Side-chain swaps in a minibinder against SPP1 gp17

The target is tail completion protein gp17 from Bacillus phage SPP1.

Target sequence: MTWKLASRALQKATVENLESYQPLMEMVNQVTESPGKDDPYPYVVIGDQSSTPFETKSSFGENITMDFHVWGGTTRAEAQDISSRVLEALTYKPLMFEGFTFVAKKLVLAQVITDTDGVTKHGIIKVRFTINNN

Starting binder sequence: SLLDRPGNIYFVDISDKAYDAIMANPELRAVYDEIAKERGVSDGQRIDLFAFDRDSDSSSLGVVTINFDDENIDEDEMLRDLREIADYLKNQ

All structures and binding effects described here are predicted by computation, and none has been measured.

Round 1 changes binder arginine 39 to tyrosine, valine 41 to asparagine and isoleucine 47 to tyrosine. Helical Arg39 contacts target Leu109 and Gln111, while loop Val41 and strand Ile47 rest against target Ile113. The calculation strongly disfavors the set. No reliable bound arrangement emerges, possibly because the nonpolar cover over Ile113 is disturbed.

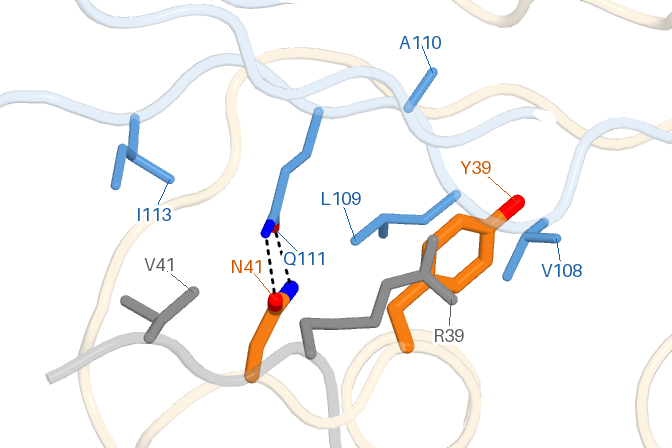
Arginine 39 to tyrosine and valine 41 to asparagine near target Leu109, Gln111 and Ile113, with old side chains gray, new ones orange and target residues blue. Each close-up shows one of several predicted models, with close polar atoms joined by dashes; some don't hold up in repeat predictions, and the text doesn't count them.

Round 2 changes arginine 46 to serine, aspartate 48 to arginine and leucine 49 to glycine in the binder's second strand. This stretch pairs its backbone with target Val112 and Thr114; Asp48 also forms a salt bridge with target Arg76, and Leu49 touches target Gln80. The variant is strongly disfavored and cannot be placed with confidence. A positive charge facing Arg76 and a flexible glycine in the strand are both plausible causes.

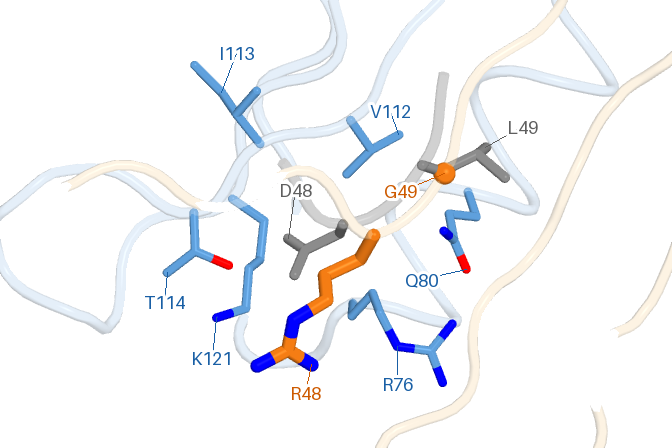
Aspartate 48 to arginine and leucine 49 to glycine, with target Arg76, Gln80 and Val112.

Round 3 swaps binder arginine 39 to methionine, beside target Leu109 and Gln111, and valine 63 to isoleucine, which has no steady target contact. The calculation is indifferent, so the starting design remains the incumbent. Met39 keeps the backbone hydrogen bond to Gln111 and lies against both target residues, suggesting that the positive charge is dispensable.

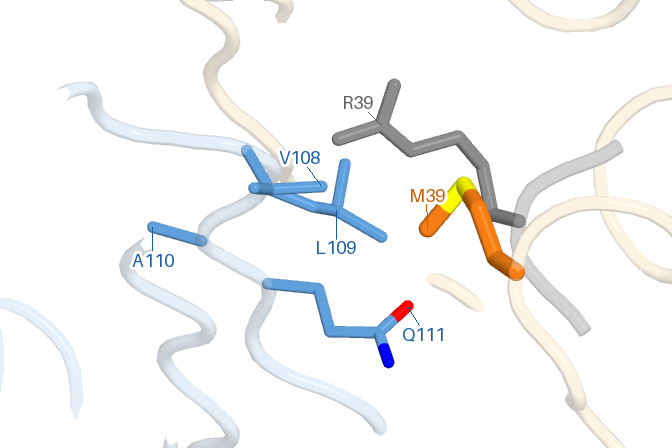
Arginine 39 to methionine, with target Leu109 and Gln111.

Round 4 changes binder leucine 49 to serine, replacing a side chain that leans on target Gln80 and Val112. The calculation favors the swap, and this design becomes the incumbent. Ser49 keeps the backbone pairing with Val112 and hydrogen-bonds to Gln80, as binder Asp13 now does too. A small hydroxyl group probably suits the glutamine's polar amide better than leucine does.

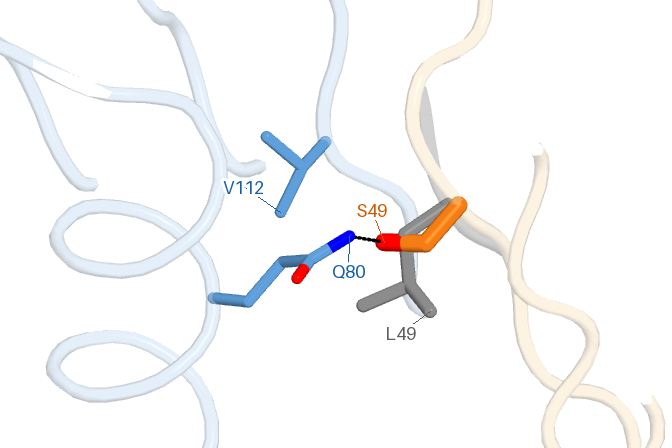
Leucine 49 to serine, with target Gln80 and Val112.

Round 5 changes binder phenylalanine 11 to glutamate and glutamine 45 to glutamate. In the incumbent, first-strand Phe11 has no steady target contact, while loop Gln45 touches target Ile113 and hydrogen-bonds to target Asp115. The pair is slightly favored, and both swaps carry forward. Glu45 still touches both residues but loses the hydrogen bond and brings like charges together, so the contacts do not explain the gain.

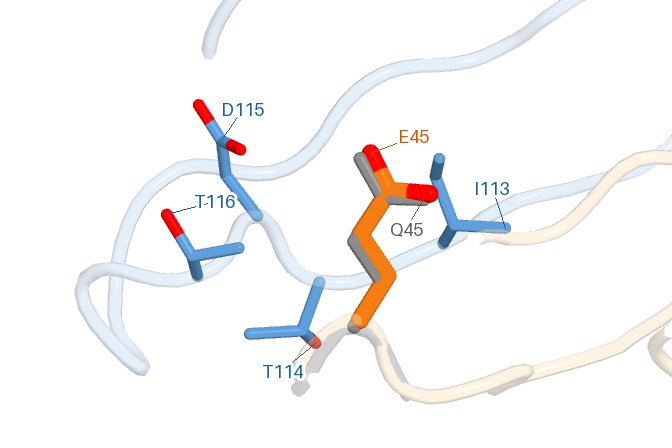
Glutamine 45 to glutamate, with target Ile113 and Asp115.

Round 6 changes binder arginine 39 to leucine, aspartate 48 to arginine and alanine 51 to valine. On the target, Arg39 meets Leu109 and Gln111, Asp48 bridges to Arg76, and Ala51 pairs with the Ala110 backbone. The calculation strongly disfavors the combination and finds no dependable complex. Charge reversal at position 48 is again a suspect, though it is not isolated.

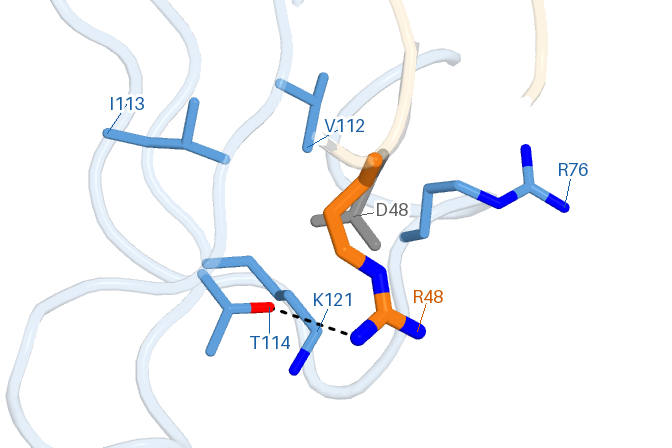
Aspartate 48 to arginine, with target Arg76, Thr114 and Lys121.

Round 7 swaps binder isoleucine 14 to glutamate and serine 49 to methionine. The backbone of first-strand Ile14 hydrogen-bonds to target Arg76, and Ser49 bonds to target Gln80. The result is strongly disfavored, with no trustworthy placement. Losing the serine hydroxyl may contribute, as may putting a charge at a formerly hydrophobic strand position.

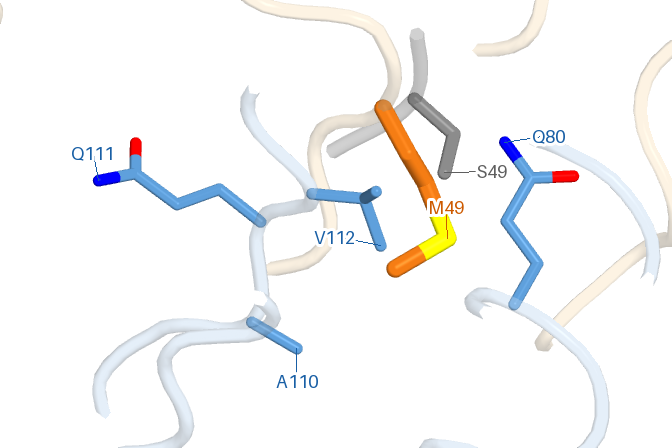
Serine 49 to methionine, with target Gln80 and Val112.

Round 8 changes only binder serine 49 to histidine, again replacing a hydrogen-bond partner of target Gln80. The calculation disfavors it. His49 retains the backbone pairing with target Val112 and touches Gln80 without bonding to it. The larger ring probably cannot reproduce the geometry of the hydroxyl.

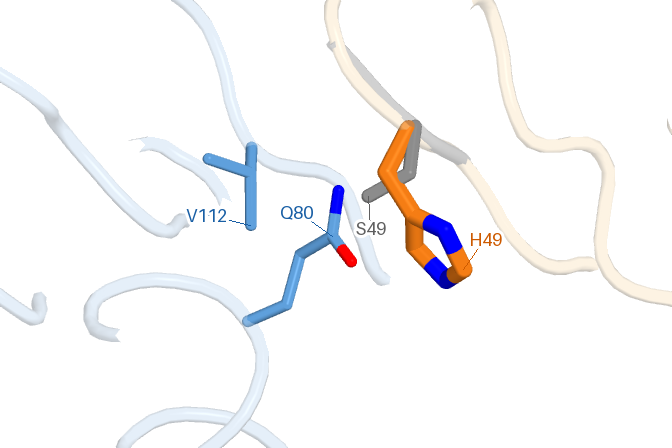
Serine 49 to histidine, with target Gln80 and Val112.

Round 9 changes binder aspartate 48 to phenylalanine and alanine 51 to methionine. Asp48 engages target Arg76, Val112 and Thr114, while Ala51 pairs with target Ala110. This variant is strongly disfavored, and its position on the target is unresolved. Phenylalanine cannot supply the aspartate's salt bridge or side-chain hydrogen bonds, and added bulk at either site could obstruct strand pairing.

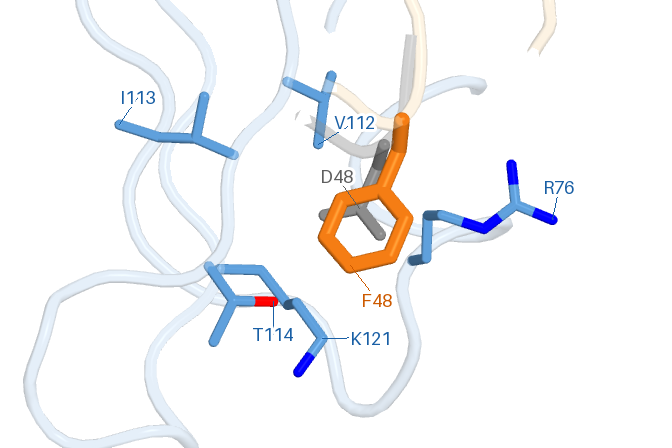
Aspartate 48 to phenylalanine, with target Arg76, Val112 and Thr114.

Round 10 swaps binder aspartate 48 to lysine and serine 49 to glycine, replacing partners of target Arg76 and Gln80, respectively. The calculation strongly disfavors the pair and yields no credible complex. Lysine is expected to repel Arg76, while glycine removes the hydroxyl and may loosen the strand.

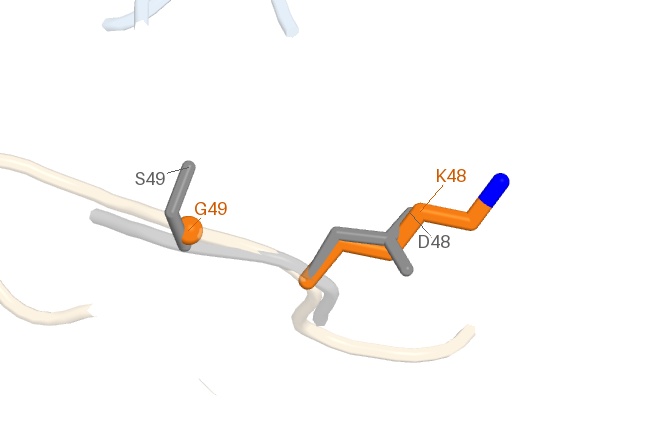
Aspartate 48 to lysine and serine 49 to glycine, with the old binder laid onto the new pose and no target residue near enough to draw.

Round 11 changes binder serine 15 to glutamine, at a loop position that only grazes target Arg76. The swap is neither favored nor disfavored, and the incumbent stays. Gln15 is similarly peripheral, so its extra length appears to find no useful partner.

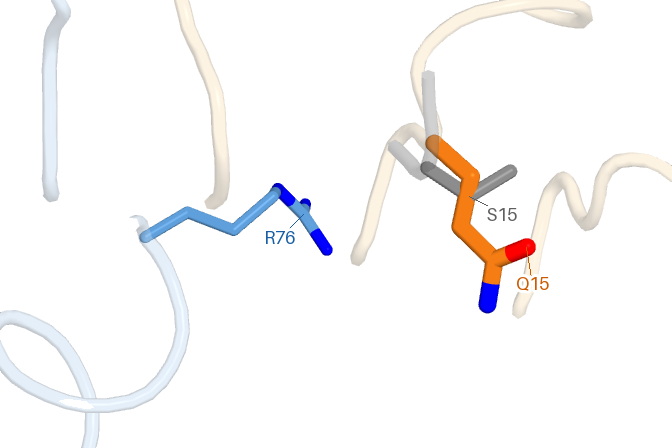
Serine 15 to glutamine, with target Arg76.

Round 12 changes binder serine 15 to aspartate and valine 41 to threonine. Ser15 skirts target Arg76, and Val41 sits against target Ile113. The pair is disfavored by the calculation. Asp15 forms no salt bridge, and Thr41 only brushes target Gln111 and Ile113. Reduced hydrophobic contact at position 41 is a likely reason, although the swaps are not separated.

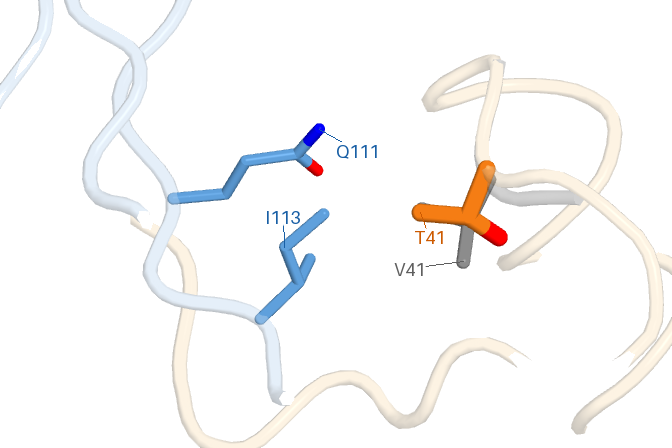
Valine 41 to threonine, with target Gln111 and Ile113.

Round 13 changes binder aspartate 13 to histidine, isoleucine 14 to aspartate and serine 49 to asparagine. Target Arg76 forms a salt bridge with Asp13 and a hydrogen bond with the Ile14 backbone, while target Gln80 bonds to Asp13 and Ser49. The calculation strongly disfavors the set, leaving the binding mode uncertain. Altering so much of this polar network probably undermines contact with both helical target residues.

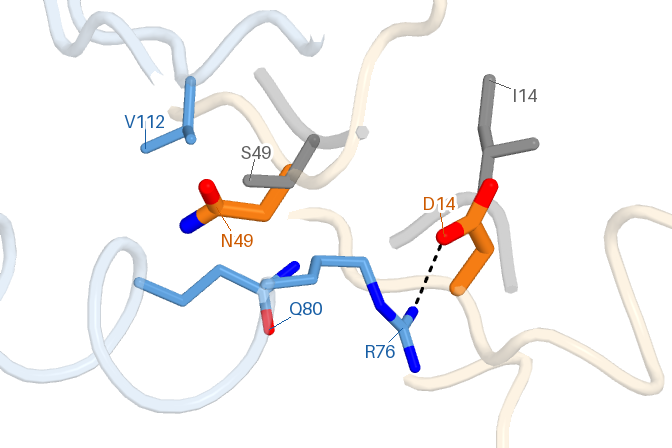
Serine 49 to asparagine and isoleucine 14 to aspartate, with target Arg76, Gln80 and Val112.

Round 14 swaps binder aspartate 55 to asparagine and aspartate 81 to glutamine. Loop Asp55 forms a salt bridge with target Lys106; helical Asp81 has no steady target contact. The calculation is neutral, and neither swap is kept. Asn55 hardly reaches Lys106, but binder Asp53 takes over the salt bridge, which may offset the loss.

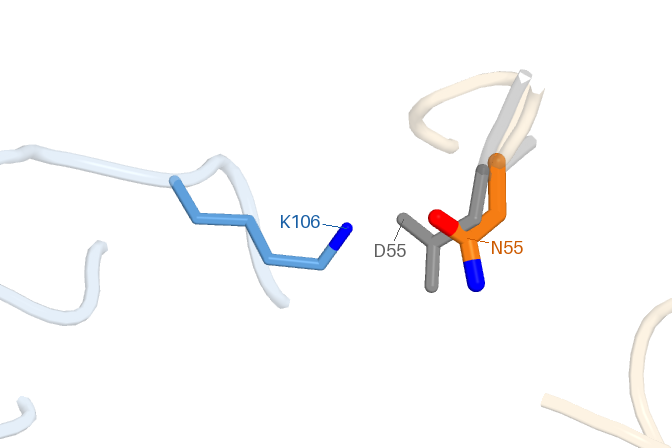
Aspartate 55 to asparagine, with target Lys106.

Round 15 changes binder arginine 39 to methionine, aspartate 43 to proline and asparagine 67 to threonine. Arg39 touches target Leu109 and hydrogen-bonds to target Gln111. In the loops, Asp43 grazes target Thr116 and Asn67 has no steady target contact. The calculation favors the set, which becomes the incumbent. Met39 rests against Leu109 and Gln111 without those hydrogen bonds, Pro43 and Thr67 gain no contacts, and binder Asp53 now touches target Leu107. Methionine may suit the nonpolar leucine and proline may stiffen its loop, but no single swap can be credited, especially as Met39 was part of a neutral pair in round 3.

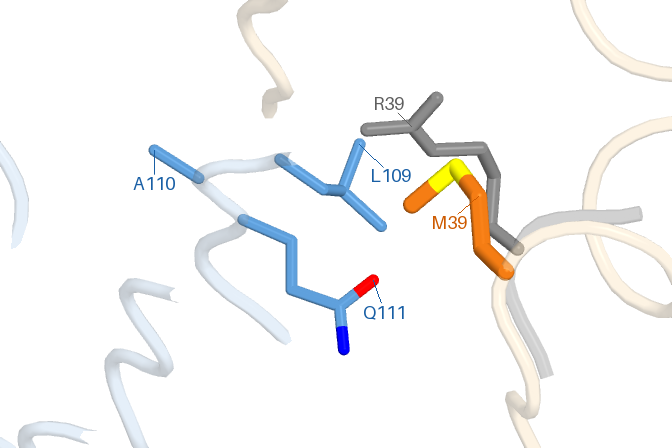
Arginine 39 to methionine, with target Leu109, Ala110 and Gln111.

This last incumbent is the best design overall, carrying Glu11, Met39, Pro43, Glu45, Ser49 and Thr67. It is strongly favored over the start, and its predicted interface is moderately confident.

Final binder sequence: SLLDRPGNIYEVDISDKAYDAIMANPELRAVYDEIAKEMGVSPGERIDSFAFDRDSDSSSLGVVTITFDDENIDEDEMLRDLREIADYLKNQ

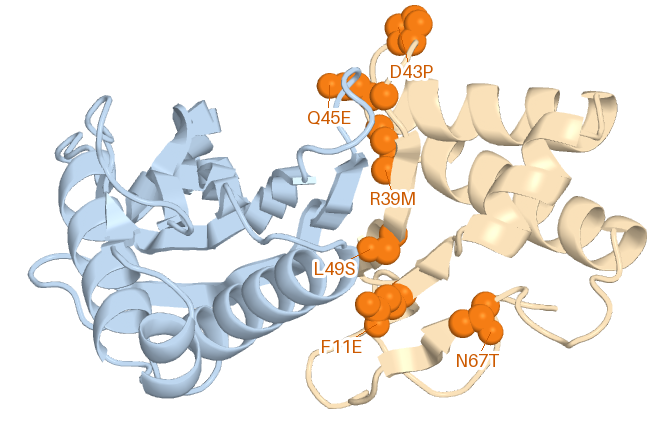
The final complex, with the target pale blue, the binder pale orange and side chains that differ from the start as orange spheres.

The predictions favor a binder whose strand at positions 46 to 51 pairs with the backbone of target Ala110, Val112 and Thr114. Within it, they favor aspartate at 48, facing target Arg76 and Thr114, and a small hydrogen-bonding serine at 49, facing target Gln80. Binder Asp13 and the Ile14 backbone complete this polar network. Around it, the preferred design sets nonpolar side chains against the target: Ile9 on Leu107, Met39 on Leu109, Val41 on Ile113 and Phe50 on Gln111. The charges at binder positions 39 and 55 appear optional.

The calculations argue directly against histidine at binder position 49. From combined swaps only, they also caution against positive or aromatic residues at 48, glycine, methionine or asparagine at 49, polar residues at 41, acidic residues at 14 and larger side chains at 51.